The target was Homeodomain-like domain-containing protein from Halolactibacillus halophilus.

Target sequence: MINMNDCIDSVRLFTEKEDIMIINFKYINGKKPKEIAKLMNRDEAQISNRIDALVSSNEWAKSLHVMQLKTKARVRELRNKKIIERHESGMSRHEISKELGIAKQTVTNVVMRWRNEKNLSES

Starting binder sequence: DEEEKLRRTLERLIKRVKSNPKSLTKEEFQEIRSELIEIFDDSEDNEELAREVNAMLAELIIIFLAR

All structures and binding effects were predicted rather than measured, and they may be mistaken.

The first round combined Ile37→Trp in the binder's second helix with Ala50→Leu in its third. The old side chains only grazed the target, at Met67 and Arg74 respectively. Together the mutations were expected to enhance affinity, and this design became the template for further changes. Trp37 lay against target Val66, Met67 and Lys70 and hydrogen-bonded to Ser63, while Leu50 rested on target Arg74. The larger side chains probably filled unused space, though their contributions could not be separated.

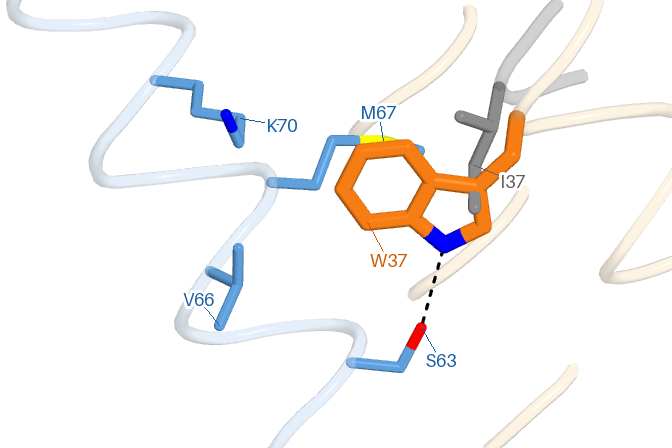
Ile37→Trp, with the old side chain in gray, the new one in orange, and target Ser63, Val66, Met67 and Lys70 in blue. Each close-up shows one of several predicted models, with close polar atoms joined by dashes; the description keeps to bonds found in a majority of the models.

Round two made Leu57→Ile and Ile61→Leu in the third helix. Leu57 had touched target Leu64 and Met67, and Ile61 target Trp60 and Leu64. The exchange was expected to reduce affinity and was dropped. Ile57 added target Gln68, but Leu61 left target Trp60 for Tyr27 and Ala61, and binder Arg33 lost its hold on target Glu59 and Trp60. Since leucine and isoleucine differ only in branching, shape was the likely cause.

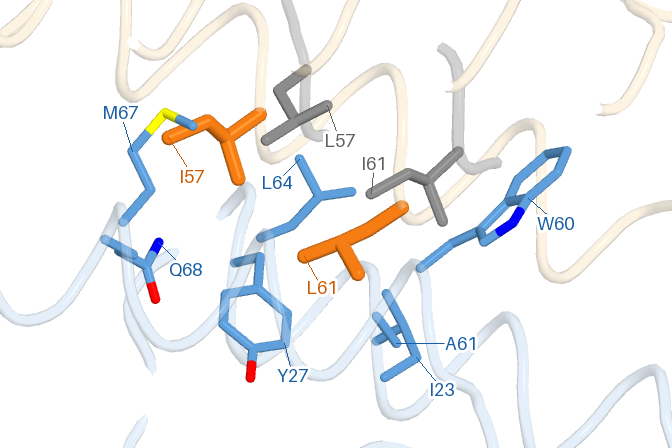
Leu57→Ile and Ile61→Leu among target residues including Tyr27, Trp60, Leu64 and Met67.

Next, Arg33→Tyr replaced a second-helix residue that formed a salt bridge with target Glu59 and leaned on Trp60. This mutation was expected to reduce affinity greatly, so the template stood. The variant could not be placed reliably on the target, leaving its contacts unknown. A rigid ring may have been hard to accommodate where a flexible side chain had fitted.

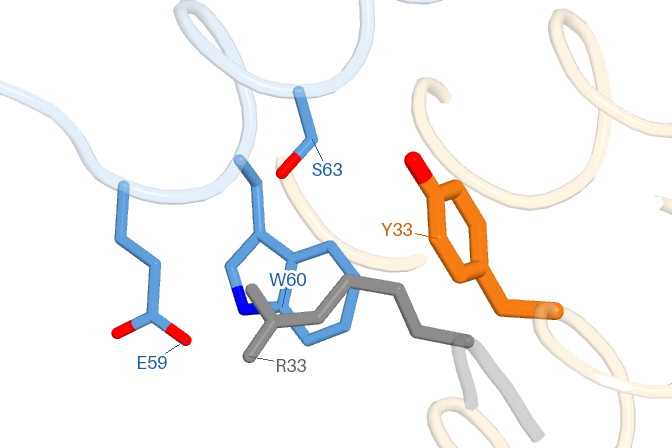
Arg33→Tyr with target Glu59, Trp60 and Ser63.

In round four, Ile62→Met altered a third-helix contact with target Ile20, Ile23 and Asn24. Predicted affinity stayed about the same, and isoleucine was retained. Met62 traded target Ile23 for Ile28, and binder Asn54 lost a hydrogen bond to the backbone of target Gln68. The patch seemed to accept either hydrophobic shape.

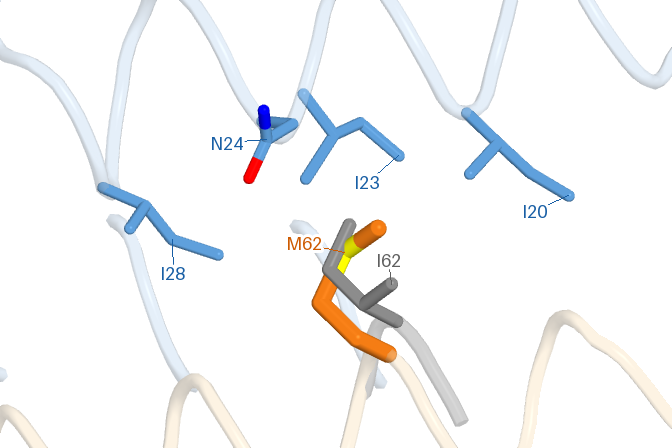
Ile62→Met beside target Ile20, Ile23, Asn24 and Ile28.

Round five tried Leu65→Met near the end of the third helix, where leucine touched target Ile20. Little change in affinity was expected, and the template was kept. Met65 met the same target residue, as might be anticipated for a nonpolar side chain of similar size.

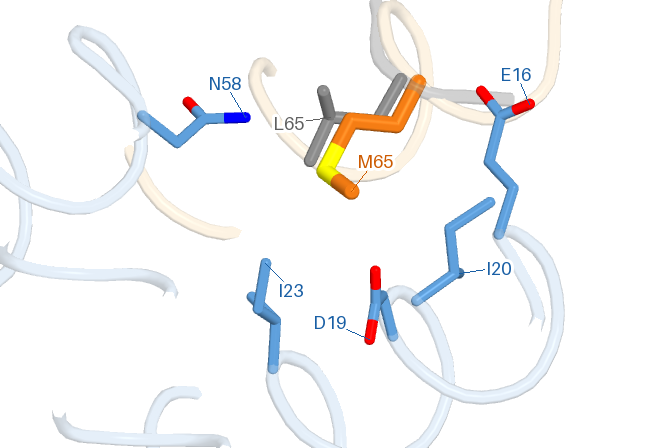
Leu65→Met with target Glu16, Asp19, Ile20, Ile23 and Asn58.

The sixth round, Phe64→Glu, changed the adjacent binder residue, whose ring rested on target Trp60. Affinity was expected to be sharply reduced, and the mutation was discarded. No dependable model of the complex emerged. A charged carboxylate, which is costly to remove from water, was probably a poor substitute for an aromatic ring against tryptophan.

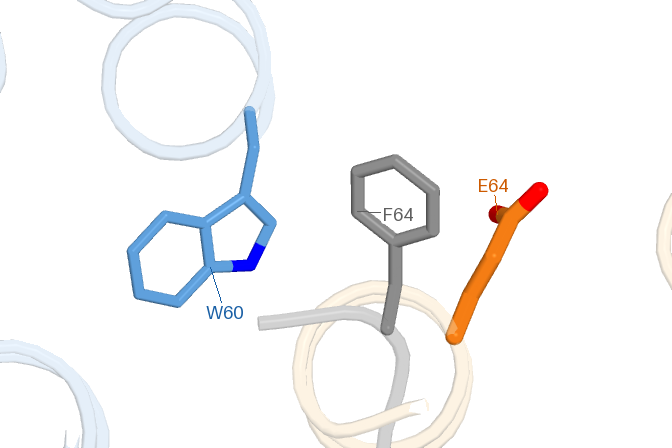
Phe64→Glu next to target Trp60.

Round seven paired Leu57→Ala with Phe64→Lys, at the third helix's contacts with target Leu64 and Met67 and with target Trp60, respectively. The pair was expected to reduce affinity substantially and was set aside. Ala57 kept target Leu64 but fell short of Met67, while Lys64 left target Trp60 and merely brushed Asn58. The salt bridge to target Glu59 also disappeared. Lost hydrophobic packing at either position could have been responsible.

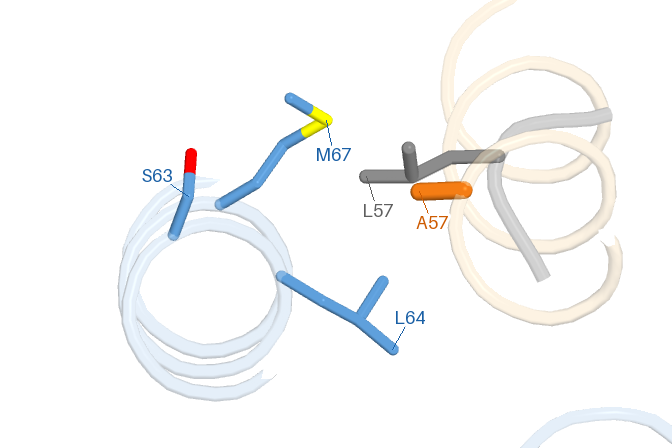
Leu57→Ala with target Ser63, Leu64 and Met67.

In round eight, Glu47→Lys accompanied Phe64→Lys. Glu47, early in the third helix, had touched target Val75, and Phe64 had touched target Trp60. A large reduction in affinity was expected, and the template remained. The binding arrangement was too uncertain to assign contacts. Lys47 might have been repelled by nearby target Lys82, but losing the binder's Phe64 ring could have been enough.

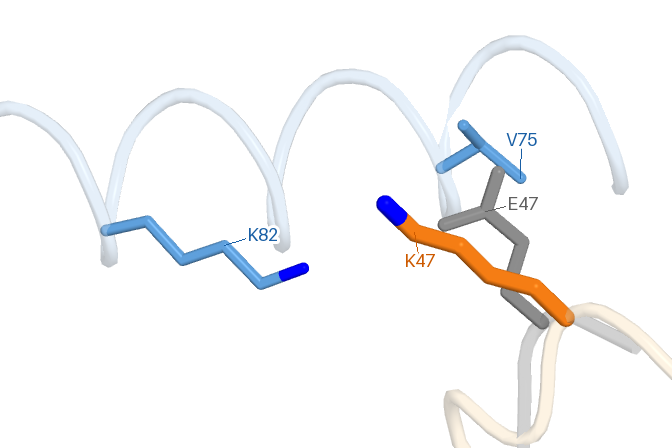
Glu47→Lys, with the variant laid onto the template's pose near target Val75 and Lys82.

Round nine introduced Phe29→Ile at a second-helix position that also lay against target Trp60. The substitution was expected to reduce affinity and was not carried forward. Ile29 still touched the tryptophan, and binder Gln30 joined it, so the contacts alone did not explain the result. A flat ring perhaps matched the indole better than a branched chain did.

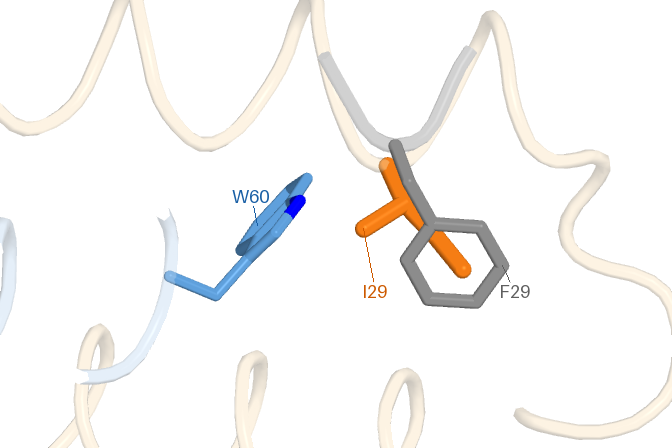
Phe29→Ile beside target Trp60.

The tenth round made Arg51→Val and Leu57→Tyr in the third helix. Arg51 had scarcely reached target Val75, whereas Leu57 sat against target Leu64 and Met67. These mutations were expected to enhance affinity, and both entered the template. Val51 made no consistent target contact. Tyr57 preserved the leucine's contacts and hydrogen-bonded to target Ser63, which lost its bond to binder Trp37. Elsewhere, binder Glu47 gained a salt bridge with target Lys82. Tyrosine plausibly suited a hydrophobic patch with a polar edge, although neither mutation was tested alone.

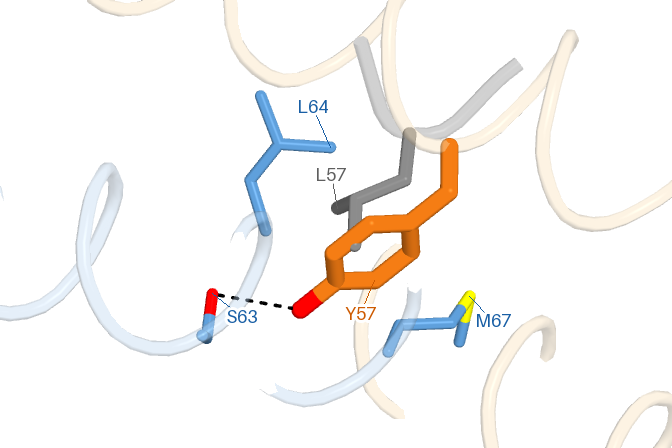
Leu57→Tyr with target Ser63, Leu64 and Met67.

Ala66→Pro followed in round eleven, at the tip of the third helix, where alanine lightly touched target Ile20. Proline was expected to reduce affinity, so alanine stayed. Pro66 contacted target Glu16 and Ile20, but binder Phe64 came away from target Trp60. Lacking a backbone amide hydrogen, proline may have distorted the helix's end and sacrificed a more valuable contact than those it made.

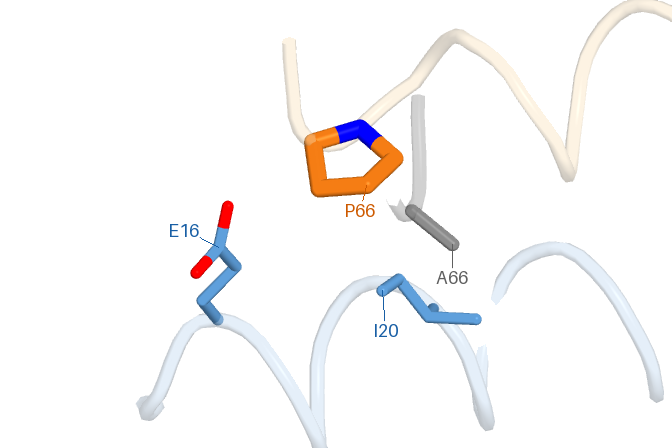
Ala66→Pro, with the old binder laid onto the new pose near target Glu16 and Ile20.

Round twelve tested Arg33→Asn in the second helix. In the current template, Arg33 still touched target Trp60 but no longer paired with Glu59. The change was expected to enhance affinity and gave a new template. Asn33 stayed on the tryptophan, while binder Lys26 formed a salt bridge with target Glu59. Binder Trp37 regained its hydrogen bond to target Ser63, and binder Leu50 reached target Thr71. A compact residue may have let its neighbors settle in a way that the bulky tyrosine tried earlier could not.

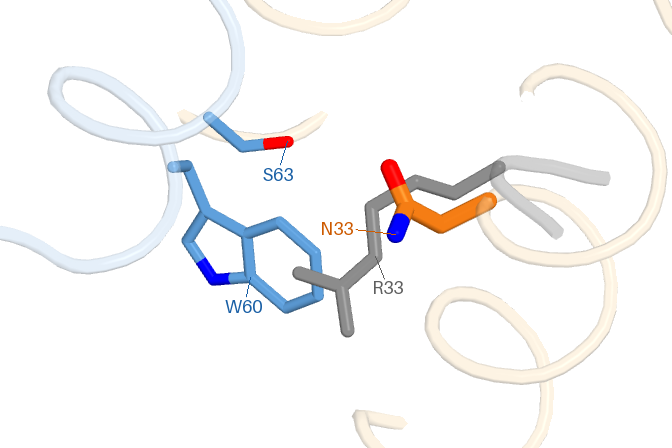
Arg33→Asn with target Trp60 and Ser63.

In round thirteen, Ile61→Val shortened a third-helix side chain that rested on target Trp60. Affinity was expected to be reduced, and the template was unchanged. Val61 touched both Trp60 and Leu64 of the target, but the binder lost its Lys26 salt bridge, the contact of Leu50 with target Thr71, and that of Leu65 with target Trp60. The smaller residue may have shifted how the whole binder sat.

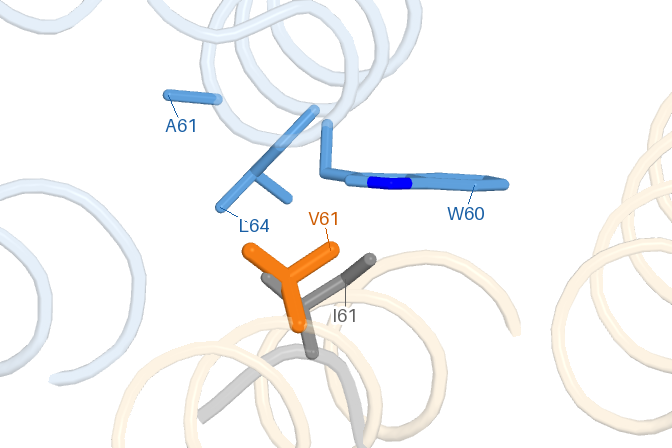
Ile61→Val among target Trp60, Ala61 and Leu64.

Round fourteen combined Tyr57→Ala and Ala66→Ser in the third helix. Tyr57 had hydrogen-bonded to target Ser63 and covered Leu64 and Met67, while Ala66 lay on target Ile20. This combination was expected to reduce affinity severely and was abandoned. Ala57 touched target Leu64 and Gln68 but neither Ser63 nor Met67, and Ser66 only skimmed target Ile20. The binder's Lys26 salt bridge was also lost. Removing the ring seemed the likelier cause, though the serine could have contributed.

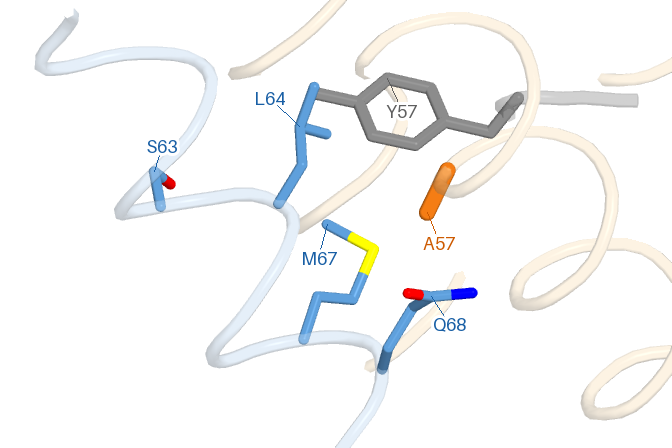
Tyr57→Ala with target Ser63, Leu64, Met67 and Gln68.

Lys26→Tyr in the second helix and Leu65→His in the third made up round fifteen. Lys26 had paired with target Glu59, and Leu65 had touched target Ile20 and Trp60. Together they were expected to reduce affinity greatly, and neither mutation was adopted. Tyr26 found no lasting partner, His65 kept only target Trp60, and binder Gln30 and Phe64 both parted from that tryptophan. The missing salt bridge, a polar ring in a hydrophobic patch, or both could have accounted for the result.

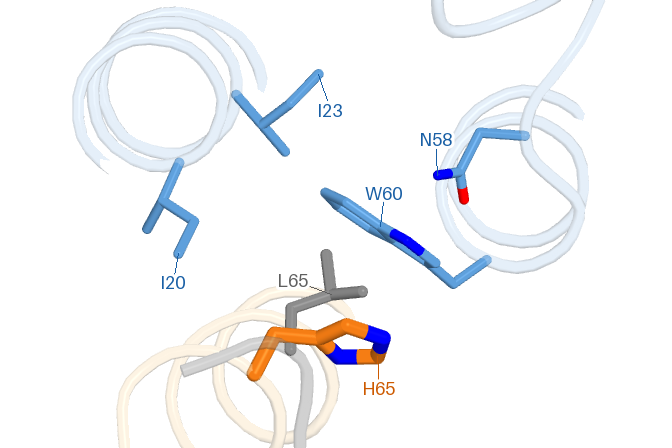
Leu65→His beside target Ile20, Ile23, Asn58 and Trp60.

Round sixteen made Leu65→Gly alone, at the same contact with target Ile20 and Trp60. Affinity was expected to remain much the same, and the template kept its leucine. Gly65 hardly reached target Ile20, and binder Ile62 also lost touch with that residue. The leucine side chain therefore seemed dispensable, suggesting that its removal alone had not caused the previous round's outcome.

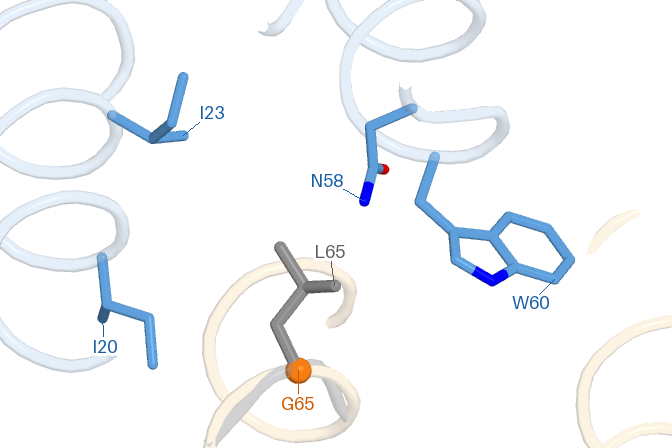
Leu65→Gly with target Ile20, Ile23, Asn58 and Trp60.

The best design overall was the template from round twelve, carrying Arg33→Asn, Ile37→Trp, Ala50→Leu, Arg51→Val and Leu57→Tyr. Collectively these mutations were expected to enhance affinity greatly over the starting binder, and the interface was modelled with confidence.

Final binder sequence: DEEEKLRRTLERLIKRVKSNPKSLTKEEFQEINSELWEIFDDSEDNEELLVEVNAMYAELIIIFLAR

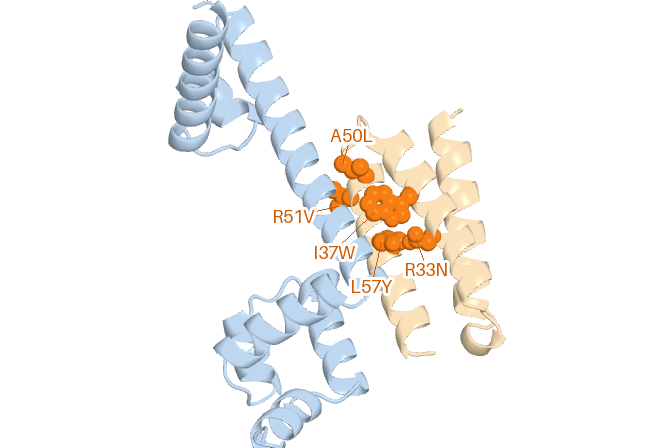
The final complex, with the target in pale blue, the binder in pale orange, and side chains that differ from the start as orange spheres.

The predictions favored a binder that covered the target's helical surface from Trp60 to Arg74 with well-fitted, largely hydrophobic side chains. Around target Trp60, they preferred aromatic rings at binder positions 29 and 64, isoleucine at 61, and a compact asparagine at 33. Around target Ser63 and Met67, they favored binder Trp37 and Tyr57, large rings able to both pack and hydrogen-bond, with binder Leu50 extending toward target Thr71 and Arg74, although each of these arrived with another mutation. Binder Phe40 and Asn54 also lined this surface but were never varied. Complementary charges flanked it, with binder Lys26 opposite target Glu59 and binder Glu47 opposite target Lys82.

The edge facing target Ile20 was more forgiving, tolerating methionine at binder position 62 and methionine or glycine at 65. The predictions disfavored a charge at binder position 64, tyrosine at 33, proline at 66, and the combinations that cut position 57 down to alanine or placed tyrosine at 26 with histidine at 65. Added local contacts brought no predicted benefit when the packing around target Trp60 was disturbed.